User: The target is methionine--tRNA ligase from Bacillota, possibly a single domain of it.

Target sequence: MNEDIKIEPISEEFVDFETFSKSDFRVVKIKDCVAVPKSTKLLQFTLDDGTENERTILSGIHAYYEPEDLIGKNVIAILNLPPRKMMGIDSCGMLLSAVYNVGEEEKLHLMIVDENIPAGAKLY

Starting nanobody, numbered sequentially along the chain: QLQLVESGGGLVQAGGSLRLSCTASGSTIAMGWFRQGPGKEREFVAVIKVPTGGTYYVDSVKGRFTISRDNAKNTLYLQMNSLKSEDTAVYYCAAVKSALEDFTYWGKGTRVTVSS

Co-folded model of the target and the binder:
Amino acid sequence: MNEDIKIEPISEEFVDFETFSKSDFRVVKIKDCVAVPKSTKLLQFTLDDGTENERTILSGIHAYYEPEDLIGKNVIAILNLPPRKMMGIDSCGMLLSAVYNVGEEEKLHLMIVDENIPAGAKLY
Amino acid sequence: QLQLVESGGGLVQAGGSLRLSCTASGSTIAMGWFRQGPGKEREFVAVIKVPTGGTYYVDSVKGRFTISRDNAKNTLYLQMNSLKSEDTAVYYCAAVKSALEDFTYWGKGTRVTVSS
């Protein structure tokens, strides 16, 4: 019907570069992805962040993706958020998605990037 | 605010069938059914994802229950076949409106009683 695309306006407030530079955005590789038991929306991601340790992030994007379709993808995350416990699991960061609306319907796209980028590569 | 209204519960003999309905007042990205049996915690039963159409079921109902949705009516269904006494519960419709929100919306529930 009426298919108006609605995008959140760009912020009118400036952030200084020093503050922005404190955010640690990286390319990470999805090693595993599973639905969280007893949750209708959460996916649990096991990520390669370029270190020897695996990183866990939870994300509420299950409605948009089948877990098996995400394994092996390179995505963008902010990694230096304080851990947040979700459904008893520590979530250490946040995966970035682009969101807009078409009429009343939410649209979401996980930021999937070039497969040749090494895990842990920093965004500037 | 998103509202969910369930219907279709009742008393049915073991082996019988029942169909639950739930109408949503607005758009959703996922809808599902949970149930709470006497003295038990609320448990997941089934979910349908609106963008992908994908469905998921708890193992105990797989093959017996079918979740579906009528997009035009914004109505969720649960077809329950081969009912067992352990399926006796209050069934709750649930929905997720947005991946940007941290909460799930719930209906008031509809009771299903399976007699042996």
């Amino acid at each position: 019907m009426n298919e108006d695309i609605k995008i959140e306006p760009i912020s009118e407030e400036f952030v200084d570069f020093e503050t922005f530079s404190k955010s640690d955005f990286r390319v990470v590789k999805i090693k595993d992805c599973v639905a969280v038991p007893k949750s209708t929306k959460l996916l649990q991601f096991t990520l390669d962040d370029g270190t020897e340790n695996e990183r866990t992030i939870l994300s509420g994007i299950h409605a948009y993706y089948e877990p098996e379709d995400l394994i092996g993808k390179n995505v963008i995350a902010i990694l230096n958020l304080p851990p947040r416990k979700m459904m008893g699991i520590d979530s250490c960061g946040m995966l970035l998605s682009a969101v807009y609306n078409v009429g009343e319907e939410e649209k979401l796209h996980l930021m999937i990037v070039d497969e040749n980028i090494p895990a842990g590569a920093k965004l500037y | 605010q998103l509202q969910l209204v369930e219907s279709g519960g009742g008393l049915v003999q073991a082996g019988g069938s029942l169909r639950l309905s739930c109408t949503a007042s607005g758009s959703t990205i996922a809808m599902g059914w949970f149930r709470q049996g006497p003295g038990k915690e609320r448990e997941f039963v089934a979910v349908i994802k609106v963008p992908t159409g994908g469905t998921y079921y708890v193992d105990s109902v797989k093959g017996r229950f079918t979740i579906s949705r009528d997009n035009a009516k914004n109505t969720l269904y649960l077809q329950m076949n081969s009912l067992k006494s352990e399926d006796t519960a209050v069934y709750y419709c649930a929905a997720v409106k947005s991946a940007l929100e941290d909460f799930t919306y719930w209906g008031k529930g509809t009771r299903v009683t399976v007699s042996s």

Expert: The structures and binding effects here come from prediction, so they are plausible estimates and not measurements.

User: What does the first step, E101D in the nanobody, do?

Expert: Computed binding goes down. E101 makes a backbone hydrogen bond to target K41, and with the shorter aspartate the complex cannot be placed reliably. The starting design remains the incumbent, the design each new edit builds on.

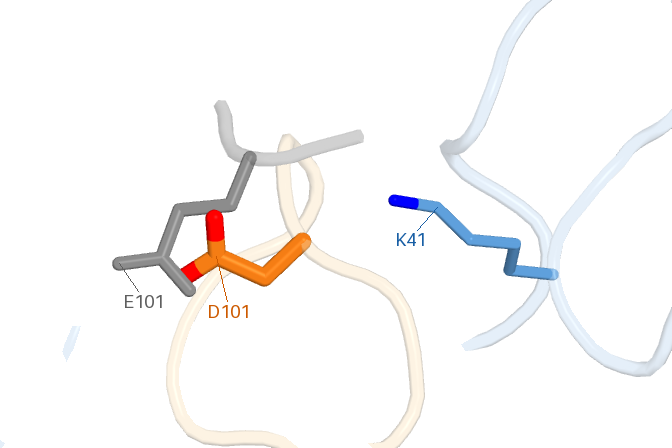
E101D beside target K41, with the old side chain gray, the new one orange and target residues blue. The close-ups each come from a single predicted structure, whose polar contacts are dashed; the description keeps to bonds found in a majority of the models.

User: And K49F?

Expert: It raises computed binding and becomes the incumbent. The lysine forms a salt bridge with target E66 and hydrogen bonds to the backbone of H62 and Y65. Phenylalanine gives these up, keeps the packing on H62 and A63, and reaches T40. Binder F34 loses T40, and T52 its bond to E66. A broad ring apparently suits this patch better than a charge.

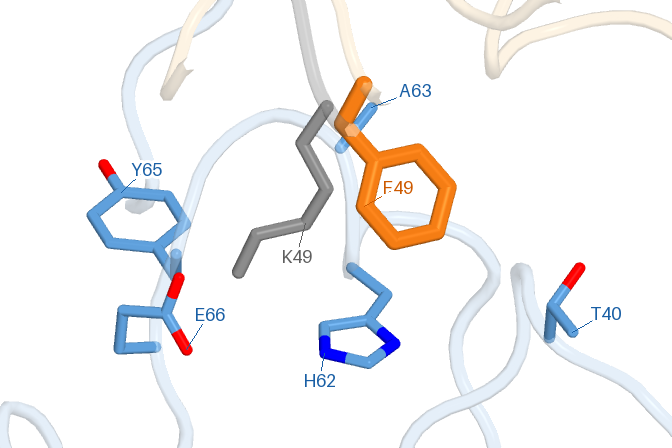
K49F among target T40, H62, A63, Y65 and E66.

User: What about I29W/S98H?

Expert: Computed binding falls sharply. Binder I29 rests on target A63 and Y64, and S98 hydrogen-bonds to target E106. The variant has no dependable pose. Crowding is plausible, but neither edit can be singled out.

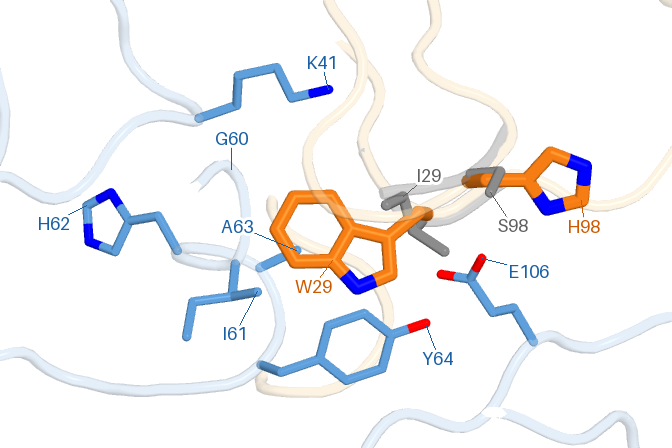
I29W/S98H laid onto the incumbent's pose, near target K41, A63, Y64 and E106.

User: How does E101D fare with F49 present?

Expert: Again computed binding drops. The backbone bond to target K41 survives, so the contacts do not explain the loss.

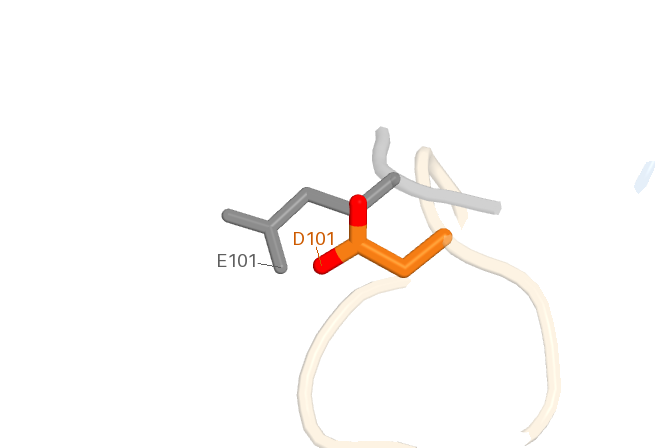
E101D, with no target residue close enough to be drawn.

User: What does G54R do?

Expert: Computed binding holds about level, and the incumbent stays. Glycine only grazes target E66, whereas arginine lies against it and forms a salt bridge, and binder I29 gains target E106. The cost of ordering and desolvating arginine may cancel the benefit.

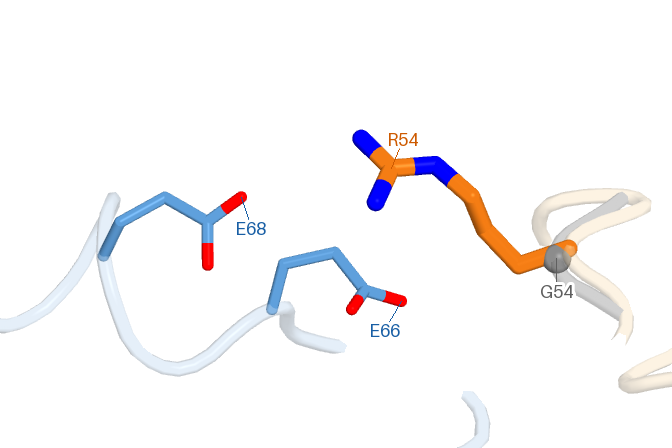
G54R near target E66 and E68.

User: And I29L/P51V?

Expert: This pair sends computed binding far down. Leucine still touches target A63 and Y64, but valine keeps only Y64 where proline meets both. Binder T52 gains target Y65 and E66, while S27 loses target E104 and E101 its bond to K41. The binder may sit differently against the helix carrying A63 and Y64.

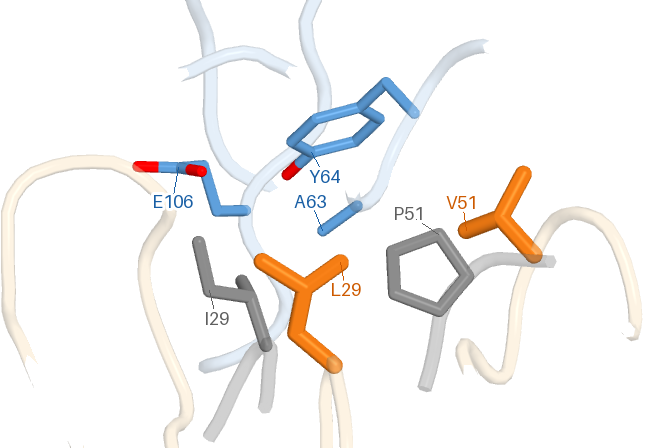
I29L/P51V with target A63, Y64 and E106.

User: What happens with T52W/S98K?

Expert: Computed binding decreases. Threonine touches target Y64, while tryptophan spreads from Y64 to P67 and bonds to the backbone of H62 and A63. Lysine touches target E106 without serine's hydrogen bond. Binder A99 and L100 gain contacts, but Y56 and E101 lose their bonds to target E66 and K41. The extra contact area seemingly fails to repay what is disturbed.

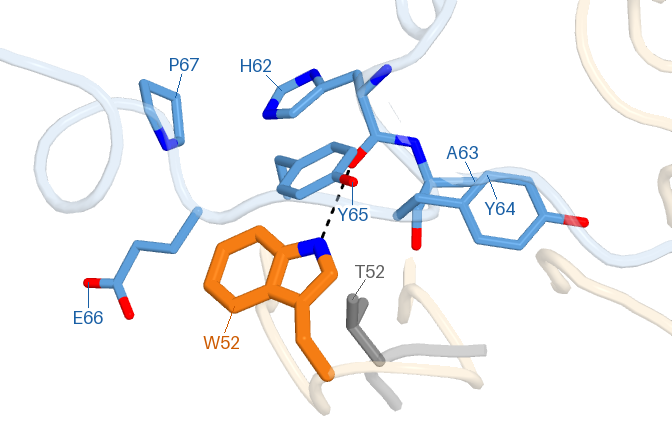
T52W beside target residues H62 through P67.

User: How about G54Y?

Expert: There is little change in computed binding, so the edit is not kept. Tyrosine leans on target E66, which glycine hardly reaches, and binder F34 regains target T40. Position 54 seems to accept bulk without profiting from it.

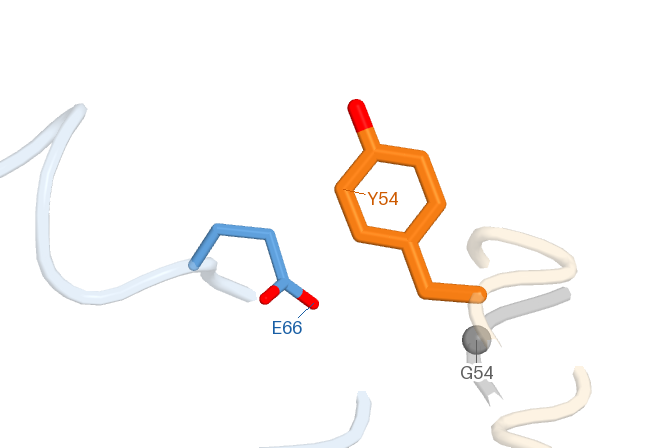
G54Y next to target E66.

User: And T52L?

Expert: Computed binding goes down steeply. Leucine keeps target Y64 and adds Y65, and binder F49 gains target K41, so the contacts offer no clear cause. Threonine's small, polar, branched side chain may help shape this loop.

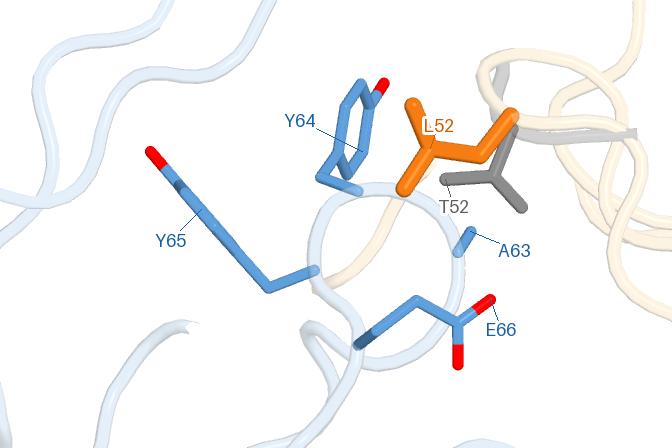
T52L with target A63, Y64, Y65 and E66.

User: What comes of S98K/A99Q?

Expert: A large fall in computed binding. Both original residues hydrogen-bond to target E106, A99 through its backbone, and the variant cannot be positioned with confidence. Two long side chains may keep the loop from approaching that strand.

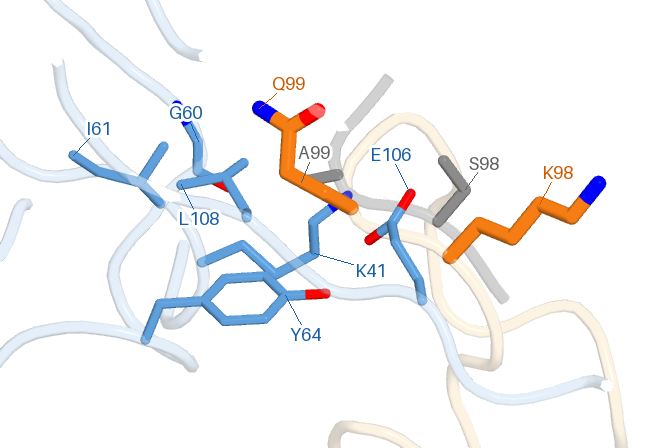
S98K/A99Q near target K41, G60, Y64, E106 and L108.

User: What does I29L do alone?

Expert: It lowers computed binding greatly. Leucine still meets target A63 and Y64. Binder D102 gains a salt bridge to target K41 and F103 reaches T40, but binder S27 again leaves target E104. Since the two side chains are isomers, shape probably matters here, and this edit could suffice to explain the I29L/P51V result.

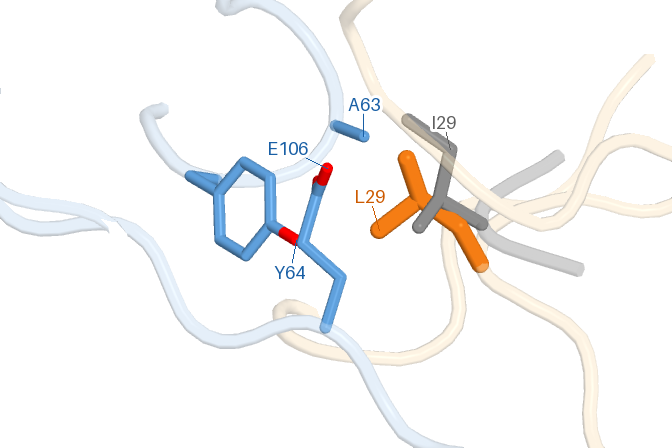
I29L beside target A63, Y64 and E106.

User: And G54R/E101D together?

Expert: Computed binding goes down. Arginine again pairs with target E66, and position 101 keeps its backbone bond to target K41. The result matches the separate edits, one neutral and one unfavorable.

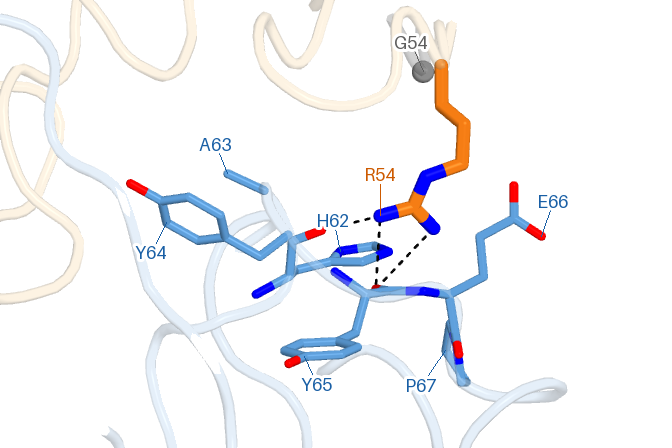
G54R with target residues H62 through P67.

User: What about G54K/F103T?

Expert: Computed binding rises, and both edits join K49F in the incumbent. Lysine rests against target E66 more fully than glycine, while position 103 has no stable target contact before or after. Binder S27 gains a hydrogen bond to the backbone of target E104, I29 reaches E106, and F34 reaches T40. The benefit may be indirect, and it cannot be assigned to either edit.

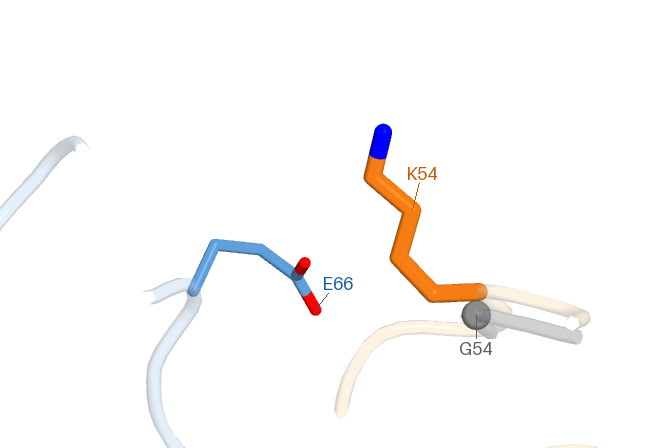
G54K next to target E66.

User: How does V96D/E101D fare?

Expert: Up goes computed binding, making this the incumbent. Position 96 still lies against target K41 and 101 keeps its backbone bond there, while binder F34 loses T40. Added negative charge near the lysine may help, although no salt bridge to it appears. E101D is unfavorable in earlier backgrounds, but V96D is not tested alone, so the gain belongs to the pair.

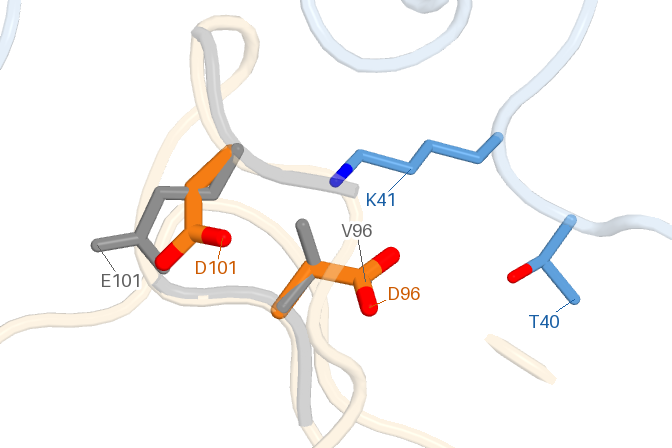
V96D/E101D with target T40 and K41.

User: And A99Q/D101S?

Expert: Computed binding drops a long way. The backbone bonds to target E106 and K41 persist, and glutamine adds G60 and L108. However, binder S27 loses its hold on target E104, and D96 trades K41 for a hydrogen bond to T40. Either bulk at 99 or the lost charge at 101 could be responsible.

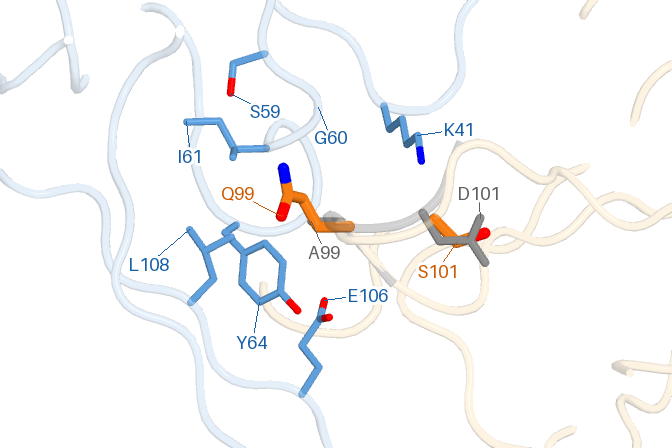
A99Q/D101S near target K41, G60, E106 and L108.

User: What does the reversion F49K do?

Expert: It brings computed binding down. Lysine keeps target H62 and A63 but loses T40, and its original salt bridge to E66 does not return. Binder Y56 gains a hydrogen bond to target H62, apparently too little to replace the ring.

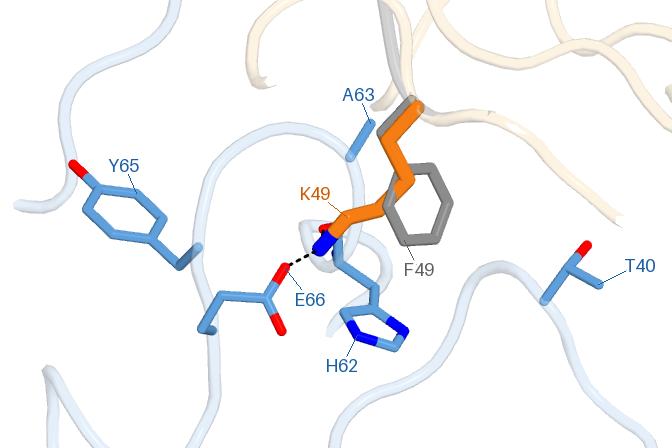
F49K among target T40, H62, A63, Y65 and E66.

User: And F49L?

Expert: The fall in computed binding is large. Leucine also keeps target H62 and A63 without reaching T40. Binder F44 loses T40 as F34 and D96 pick it up, and S27 lets go of target E104. Hydrophobicity alone seems insufficient at 49, where the ring's reach probably counts.

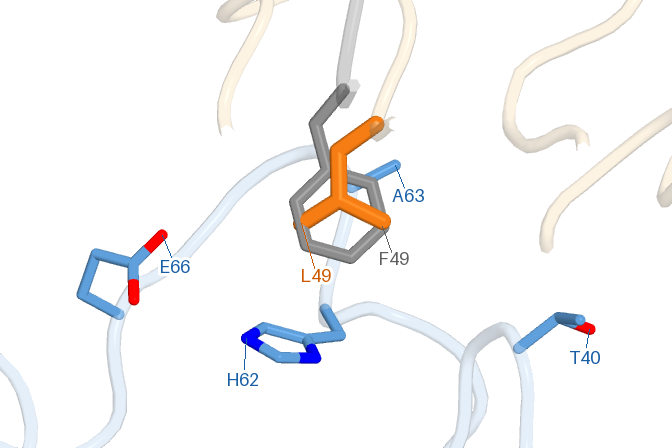
F49L with target T40, H62, A63 and E66.

User: What happens with Y56I/S98R?

Expert: Computed binding declines. Tyrosine lies on target H62 and hydrogen-bonds to E66, whereas isoleucine only brushes H62. Arginine keeps serine's backbone bond to target K41 but loses the bond to E106. Among other shifts, binder K54 gains a salt bridge to E66, while T52 and L100 lose target Y64 and V99. Each edit removes a hydrogen bond, so both may contribute.

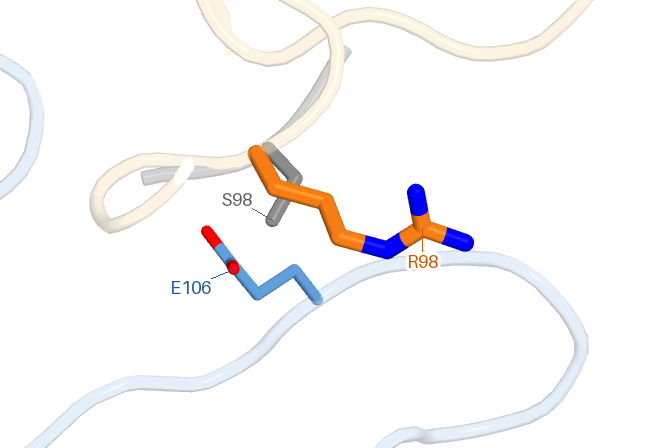
S98R beside target E106.

User: And L100R?

Expert: Computed binding goes down. Arginine keeps leucine's contact with target V99 and adds a salt bridge to E106. A nonpolar partner may suit the valine better, and E106 already has hydrogen bonds from binder S98 and A99.

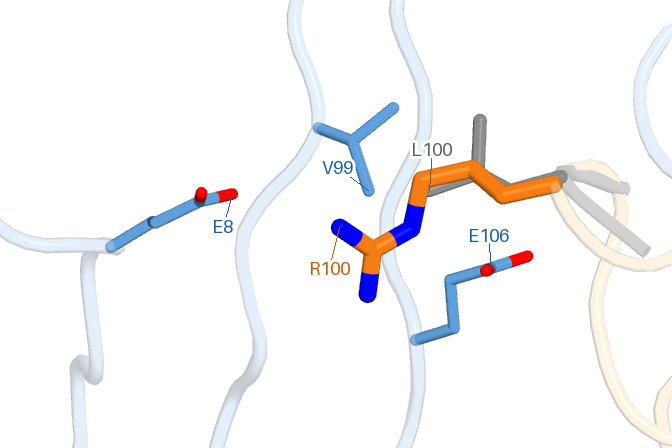
L100R with target E8, V99 and E106.

User: Which design comes out best, and what does this target want?

Expert: The best is K49F/G54K/V96D/E101D/F103T, with computed binding far above the start and a confidently predicted interface.

Final sequence: QLQLVESGGGLVQAGGSLRLSCTASGSTIAMGWFRQGPGKEREFVAVIFVPTGKTYYVDSVKGRFTISRDNAKNTLYLQMNSLKSEDTAVYYCAADKSALDDTTYWGKGTRVTVSS

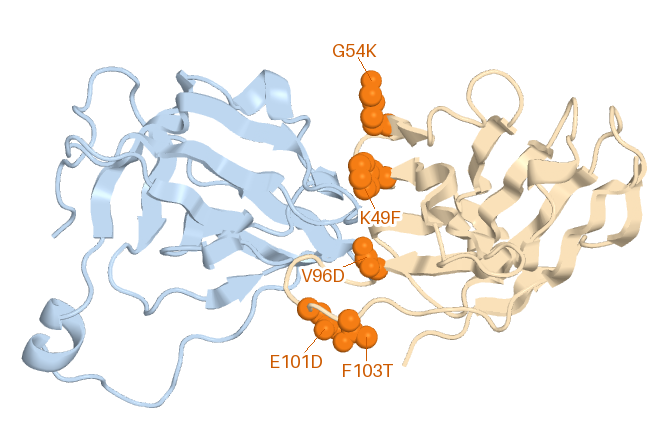
The whole final complex, with the target pale blue, the binder pale orange and side chains that differ from the start as orange spheres.

The predictions favor a close fit around the target's H62, A63 and Y64 helix. On the binder, that means phenylalanine at 49 to span from the helix to target T40, isoleucine at 29, and compact P51 and T52. Binder Y56 supplies a ring for target H62 and a hydrogen bond to E66. Position 54 tolerates large side chains, though arginine or tyrosine alone brings no predicted gain.

In the binder's 96 to 102 loop, the predictions favor small S98 and A99 bonding to target E106, and nonpolar L100 on target V99, although edits at 51, 56, 98 and 99 appear only in pairs. Acidic D96 and D101 are favored together beside target K41, while binder D102 pairs with target R84. Binder S27 holds target E104, a contact missing in several of the largest computed drops.

The predictions argue against leucine at 29, 49 or 52, bulky residues at 98 and 99, and arginine at 100. They favor preserving the existing fit over simply adding contacts or salt bridges.